Biochemist: The target is an ABC transporter ATP-binding protein from Thermoproteus, possibly just one domain of it: MGEHHRPQFPPASLDQVAGLVRVLYAMGGRVDAYKVDEEVEIDLGDLSLAIEAAKALGLVEAEQGDLQLTELGRSWAVGDLDDVKGELGQRLAEMSPFAELLKALRERGEVELKEVEELLCSSGYCDEAAIRRLINWGVRLRLFEVTPDDKVLPAERPKQK

The starting design is an 86-residue minibinder: SVEERREKLKKELEELLNDKDLSKDEAFVFAKIKISHFFKKLLKALIKSGKYSEEEILEIRKEFDKKRDEYDKEFEEKLKKKRANQ

Predicted structure:
Amino acid sequence: MGEHHRPQFPPASLDQVAGLVRVLYAMGGRVDAYKVDEEVEIDLGDLSLAIEAAKALGLVEAEQGDLQLTELGRSWAVGDLDDVKGELGQRLAEMSPFAELLKALRERGEVELKEVEELLCSSGYCDEAAIRRLINWGVRLRLFEVTPDDKVLPAERPKQK
Amino acid sequence: SVEERREKLKKELEELLNDKDLSKDEAFVFAKIKISHFFKKLLKALIKSGKYSEEEILEIRKEFDKKRDEYDKEFEEKLKKKRANQ
Repeated sequence: MGEHHRPQFPPASLDQVAGLVRVLYAMGGRVDAYKVDEEVEIDLGDLSLAIEAAKALGLVEAEQGDLQLTELGRSWAVGDLDDVKGELGQRLAEMSPFAELLKALRERGEVELKEVEELLCSSGYCDEAAIRRLINWGVRLRLFEVTPDDKVLPAERPKQK
Repeated sequence: SVEERREKLKKELEELLNDKDLSKDEAFVFAKIKISHFFKKLLKALIKSGKYSEEEILEIRKEFDKKRDEYDKEFEEKLKKKRANQ
């Protein structure tokens, strides 16, 4: 609703993006796209989506037919998600559908999980796999929490639980 | 069929040429991924057919590598023309 030209986050699997980043690192950090397709044994659609998501998050760049890890991408490959989640979360929060969802959470305090799924679908993400992936990104990056009784809460302050 | 797969690839490459949200280098990376995948699937189908010896498969793979590079060059040339007119 207030968003005009906000980029949409490609709903790739977080684990597949992490895998892509680690494969690129293992192969020297700059890899010909043909080699990436040869070395990553996943469906073409998932590979393309993982590359798009990695680019959107600033983990990889394209250069003259090669994929190249950024400094942020290398940080994830060498460490783990905790090493980069502040920066990834910040970037993700500026994209659709997370910007809209986080705004709703700030205004309402909490939202039913079903309402989140409806908001995601109204934002163009109606496929169940895409919705599950998007929620997983948000939870893994500490943008929001999902409770056992299916409420979604803002994660504005770290909790020691 | 091979012809259906080739037409799908051609359509996908045209979409990449026309995608205003992709830089030249990004479009080229995605094109290379799609071209590579097309030839990889085609080679797998030939192996599965059982009609070719191991030596024949190696020669077909070399030929596919040449054709892959031709598609790559053609796409890059088209991409240059598209971006030069902007």

Where do they meet?

Structural biologist: The binder's second helix lies across target helices bearing Ala33, Tyr34, Asp37 and Leu44 through Lys55, and reaches the strands and loop from Ala62 to Leu67. Its third helix also touches target Tyr34. All structures and outcomes here come from computation, with no assay behind them.

Biochemist: What does E26R+R68K+D72P do?

Structural biologist: Binder Glu26 forms a salt bridge with target Lys55, while binder Arg68 and Asp72 hydrogen-bond to target Tyr34. The variant is predicted to impair binding severely, and has no reliable placement. Arginine may repel Lys55 and proline may disrupt the third helix, but their effects cannot be separated.

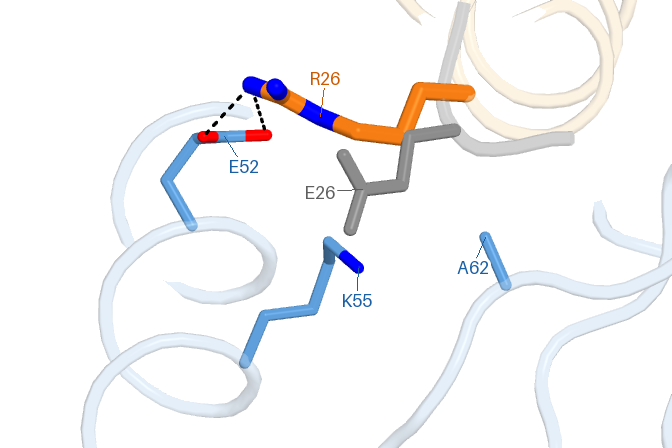
E26R near target Glu52, Lys55 and Ala62, with the old side chain gray, the new one orange and target residues blue. Dashes in these pictures mark polar contacts in a single prediction; the text follows the consensus of the predictions, so the two can differ.

Biochemist: And F28L+F30L+S36Q?

Structural biologist: Binder Phe28 rests on target Gln64 and Gly65, Phe30 on target Ser48, Ile51 and Glu52, and Ser36 hydrogen-bonds to target Asp37. Together the mutations are predicted to impair binding. Leu30 keeps its partners, but Leu28 loses Gln64 and Gln36 loses the hydrogen bond, making those two likelier causes.

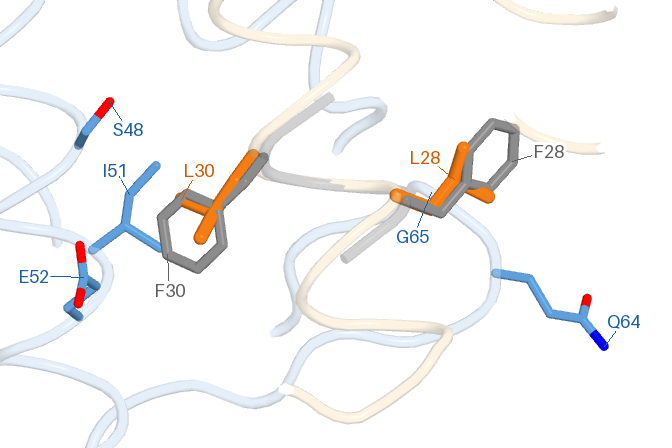
F30L and F28L beside target Ser48, Ile51, Glu52, Gln64 and Gly65.

Biochemist: What about L22A+D25M+H37Y?

Structural biologist: Binder Leu22 grazes target Lys55, Asp25 hydrogen-bonds to the backbone of target Gln64, and His37 contacts target Asp37 and Leu44. Predicted binding is heavily impaired, and the binder's position becomes uncertain. Methionine cannot replicate aspartate's hydrogen bonding, and tyrosine may be too bulky.

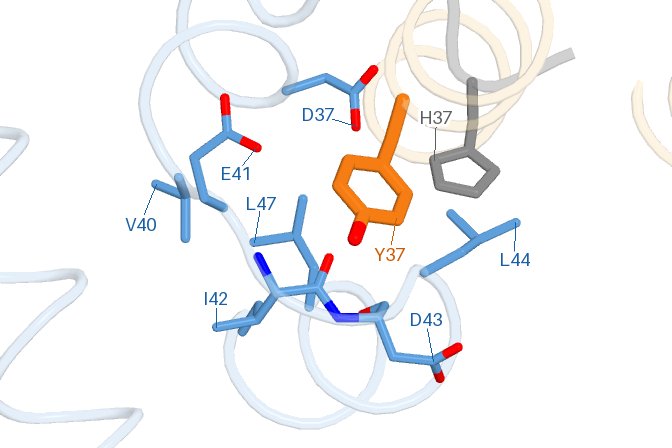
H37Y near target Asp37 and Leu44, with the variant laid onto the earlier pose.

Biochemist: How does F28Y+K34A fare?

Structural biologist: Binder Phe28 covers target Gln64 and Gly65, and binder Lys34 only brushes target Ser48. This pair is predicted to improve binding and becomes the working design. Tyr28 keeps both partners, Ala34 lightly touches target Leu44, and binder Lys44 gains a salt bridge to target Glu41, though some contacts elsewhere lapse. A more polar ring may suit the loop, or removing lysine may ease crowding.

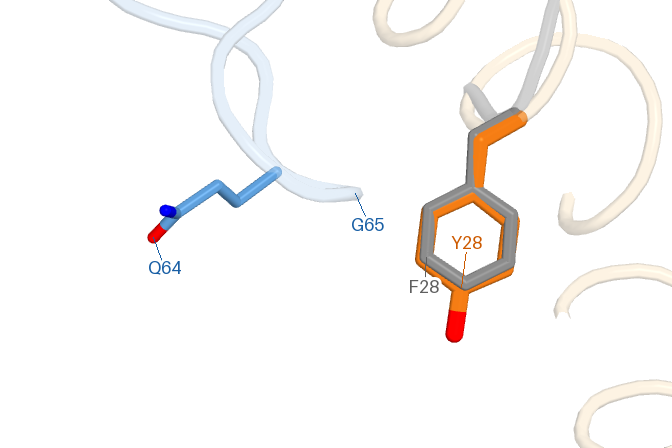
F28Y against target Gln64 and Gly65.

Biochemist: What happens with K32T+I33A?

Structural biologist: Binder Lys32 pairs with target Asp32 and hydrogen-bonds to the backbone of target Gly65. Binder Ile33 sits against target Ala33 and Leu47. The mutations are predicted to impair binding greatly, and no trustworthy pose emerges. Shortening both probably removes a charge pair and hydrophobic packing at once.

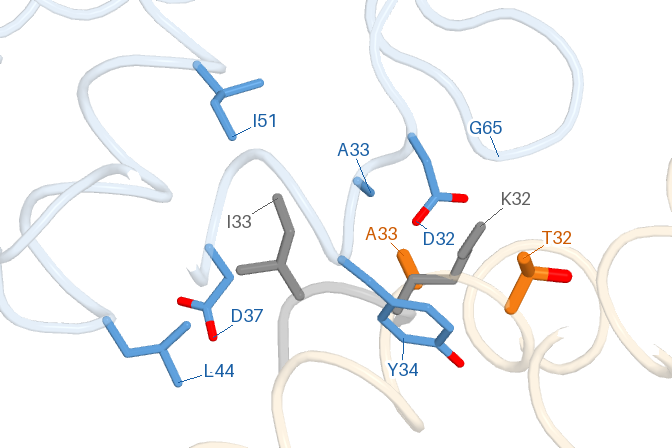
K32T and I33A near target Asp32, Ala33 and Gly65, with the variant superimposed on the earlier pose.

Biochemist: And E12M+E26H+V29Y?

Structural biologist: Binder Glu12 skims target Leu44, Glu26 pairs with target Lys55, and Val29 nestles against target Ala62, Gly65 and Leu67. Here too, predicted binding is badly impaired. The binder shifts: Met12 meets target Leu44, His26 and Tyr29 reach target Met27, and Asp25 loses its hold on the target loop. Tyrosine may simply not fit valine's space.

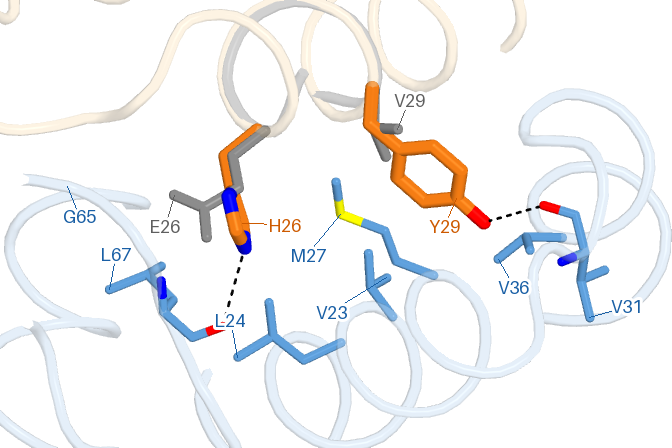
V29Y and E26H near target Val23, Met27, Val31 and Leu67, with the old binder laid onto the new pose.

Biochemist: What does E12R do alone?

Structural biologist: Binder Glu12, on the first helix, makes only that glancing contact with target Leu44. Arginine is predicted to improve binding and is carried forward. It hardly touches target Ser48, while binder Ile33 picks up target Val36 and Ile51, and the bridge to target Glu41 disappears. Direct contacts explain little, but positive charge may suit this acidic surface.

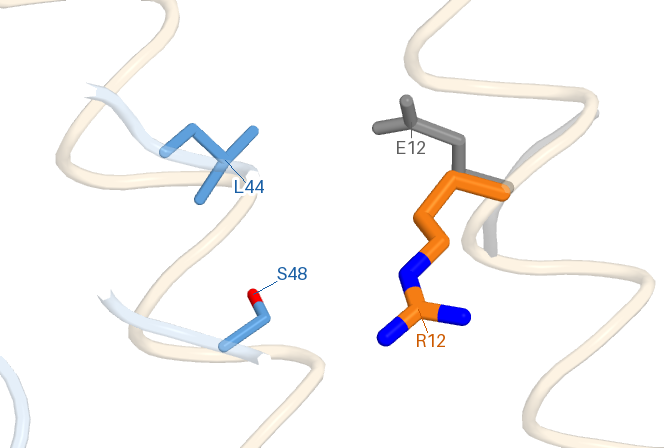
E12R near target Leu44 and Ser48.

Biochemist: How about S36K+D72N?

Structural biologist: Binder Ser36 hydrogen-bonds to target Asp37, and binder Asp72 to target Tyr34. The variant is predicted to impair binding sharply. Asn72 keeps its bond, but Lys36 makes none, and binder Ile33 loses target Val36, Leu47 and Ile51. Despite its complementary charge, lysine may be too long here.

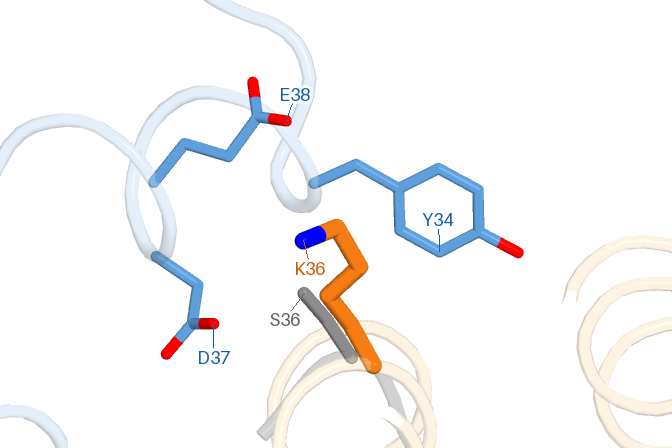
S36K beside target Tyr34, Asp37 and Glu38.

Biochemist: And K41Q?

Structural biologist: Binder Lys41 has no stable target partner. Predicted binding is essentially unchanged, so the working design stays. Gln41 finds no partner either, which probably explains the tolerance, and the return of binder Lys44's bridge to target Glu41 brings no evident benefit.

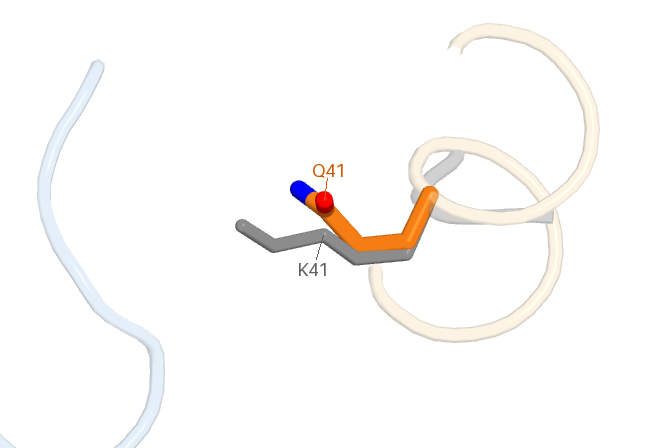
K41Q, with no target residue close enough to draw.

Biochemist: What comes of K24E+F30L+D72A?

Structural biologist: Binder Lys24 makes no lasting target contact, Phe30 lies on target Ser48, Ile51 and Glu52, and Asp72 bonds to target Tyr34. The combination is predicted to improve binding and becomes the working design. Glu24 stays free, Leu30 keeps the same partners, and Ala72 scarcely reaches Tyr34, which now bonds to binder Asp69. Binder Glu26 loses its salt bridge, while Arg12 has one with target Glu52. These replacements may compensate, but no single mutation earns the credit.

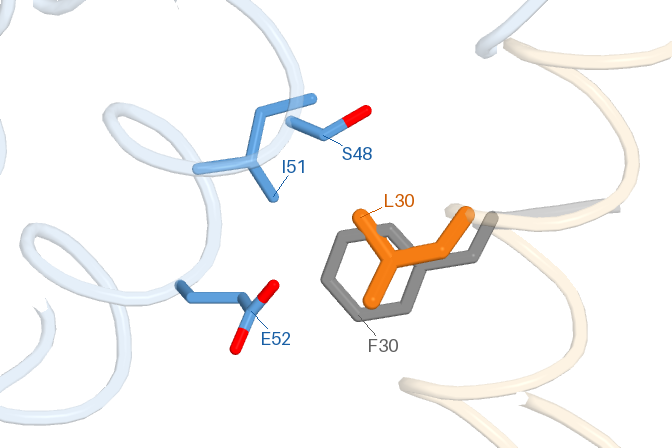
F30L against target Ser48, Ile51 and Glu52.

Biochemist: What about R12H+I33E?

Structural biologist: Binder Arg12 has that bridge to target Glu52, and Ile33 sits among target Ala33, Val36, Asp37, Leu47 and Ile51. A large impairment of binding is predicted. His12 loses the bridge. Glu33 hydrogen-bonds to target Ser48, but brings negative charge close to target Asp37, probably a poor trade in a largely hydrophobic patch.

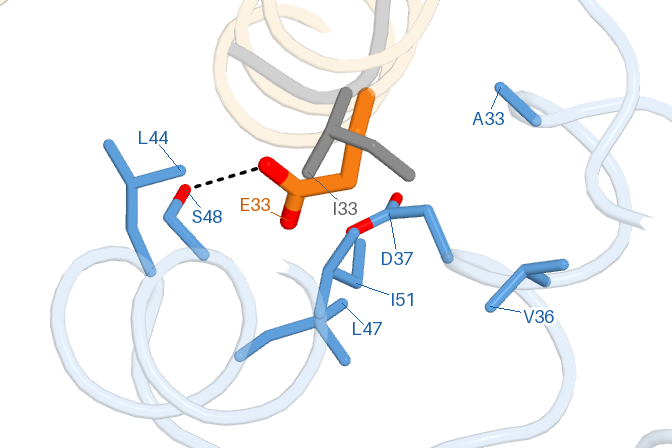
I33E among target Ala33, Val36, Asp37, Leu47, Ser48 and Ile51.

Biochemist: And the conservative pair E26Q+L30I?

Structural biologist: Binder Glu26 leans on target Lys55, and Leu30 spans target Ser48, Ile51 and Glu52. The pair is predicted to impair binding. Gln26 retains Lys55, but Ile30 keeps only Glu52, and binder Ile33 loses target Val36 and Ile51. Branching nearer the backbone may stop isoleucine reaching where leucine does.

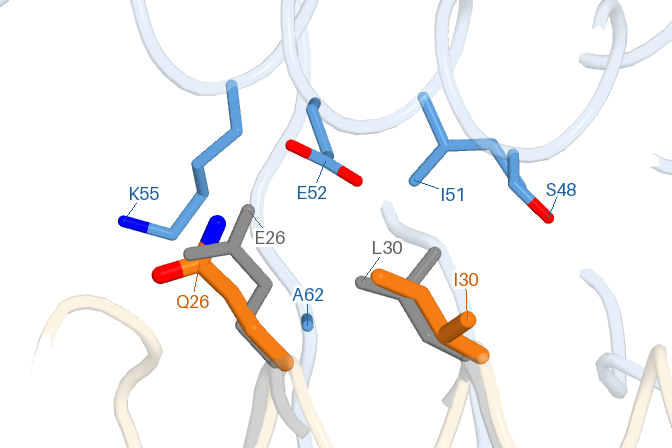
L30I and E26Q beside target Ser48, Ile51, Glu52 and Lys55.

Biochemist: How does D25Y+S36G+R68K do?

Structural biologist: Binder Asp25 touches target Ala62 and Glu63 and bonds to the Gln64 backbone. Binder Ser36 bonds to target Asp37, and Arg68 to target Tyr34. These mutations are predicted to impair binding substantially. Lys68 preserves its contacts, but Tyr25 keeps only Ala62, Gly36 hardly reaches the target, and binder Asp69 releases Tyr34. The lost hydrogen bonds are a plausible cause.

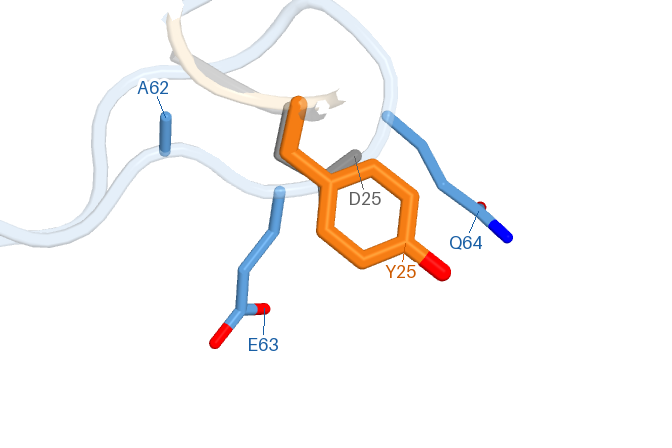
D25Y beside target Ala62, Glu63 and Gln64.

Biochemist: What of E26A+I33E?

Structural biologist: Binder Glu26 touches target Lys55, and Ile33 occupies the patch around target Leu47 and Ile51. Predicted binding is strongly impaired. Ala26 still meets Lys55, but Glu33 again approaches target Asp37, and binder His37 loses its contacts with target Asp37 and Leu44. The same result with a different accompanying mutation points toward Glu33.

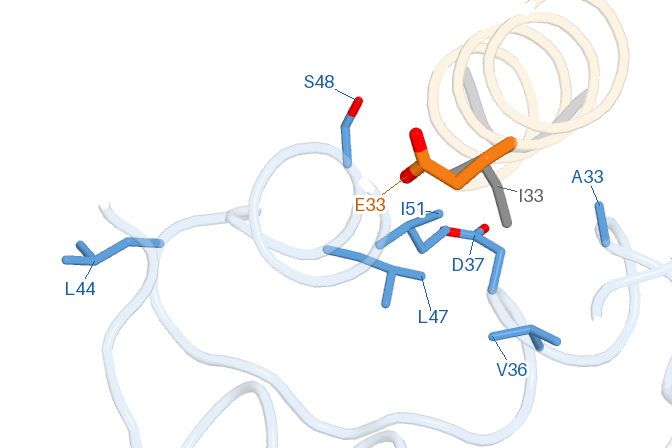
I33E near target Asp37, Leu44, Leu47, Ser48 and Ile51.

Biochemist: And Y28E+V29Q+S36L?

Structural biologist: Binder Tyr28 and Val29 together cover the target's Ala62 to Leu67 turn, while Ser36 bonds to target Asp37. The variant is predicted to impair binding drastically, leaving no dependable pose. Polar replacements probably spoil packing on the turn, and leucine lacks serine's hydroxyl.

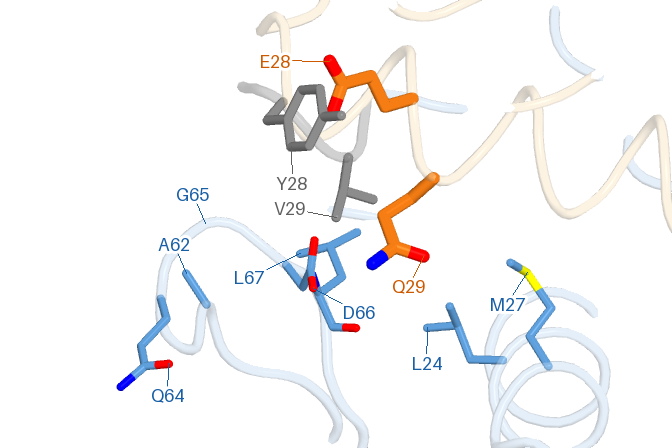
V29Q and Y28E near target Ala62, Gln64, Gly65, Asp66 and Leu67.

Biochemist: What does A34L do?

Structural biologist: Binder Ala34 only just reaches target Leu44. The larger residue is predicted to impair binding, even though it now packs against Leu44. The contacts don't explain this, although space may be tight.

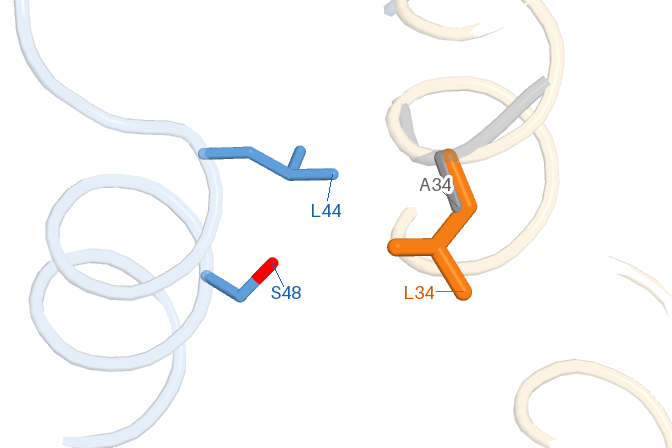
A34L beside target Leu44 and Ser48.

Biochemist: And S36T+D69I?

Structural biologist: Binder Ser36 hydrogen-bonds to target Asp37, and binder Asp69 to target Tyr34. Changing both is predicted to impair binding by a wide margin. Thr36 stays in contact but loses the bond despite its hydroxyl, and Ile69 has no steady partner. Either loss could be responsible.

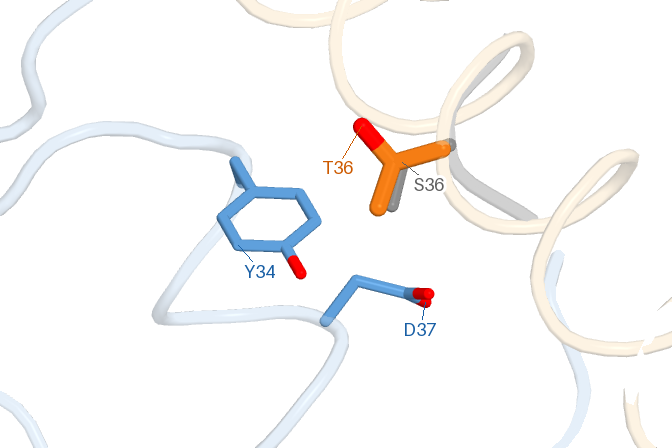
S36T beside target Tyr34 and Asp37.

Biochemist: Which design comes out best?

Structural biologist: The one carrying E12R+K24E+F28Y+F30L+K34A+D72A. It has a confidently modelled interface and is predicted to bind far better than the start: SVEERREKLKKRLEELLNDKDLSEDEAYVLAKIAISHFFKKLLKALIKSGKYSEEEILEIRKEFDKKRDEYAKEFEEKLKKKRANQ

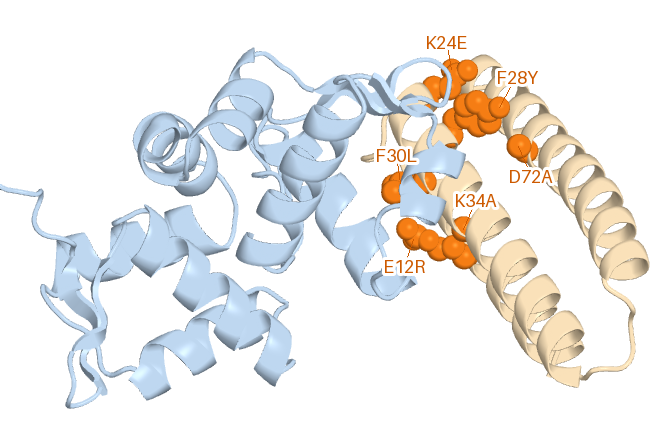
The final complex, target pale blue and binder pale orange, with side chains that differ from the start as orange spheres.

Biochemist: So what does this target want from a binder?

Structural biologist: The predictions favor a helix with compact hydrophobic residues at its center: Val29 against target Ala62 and Leu67, Leu30 against target Ile51, and Ile33 against target Leu47. Beside them, they favor an aromatic residue at binder position 28 over the target loop, and a small one at 34.

Polar contacts surround that core. Binder Asp25 holds the backbone of target Gln64, while Lys32 and Arg12 pair with target Asp32 and Glu52. Binder Ser36, His37 and Lys40 engage target Asp37, and Arg68 and Asp69 meet target Tyr34.

The predictions argue against negative charge at binder position 33, bulk at 29 or 34, isoleucine at 30, and replacing Asp25 or Ser36. Most of those mutations come in combinations, so only the benefit of Arg12 and the cost of Leu34 rest on single changes.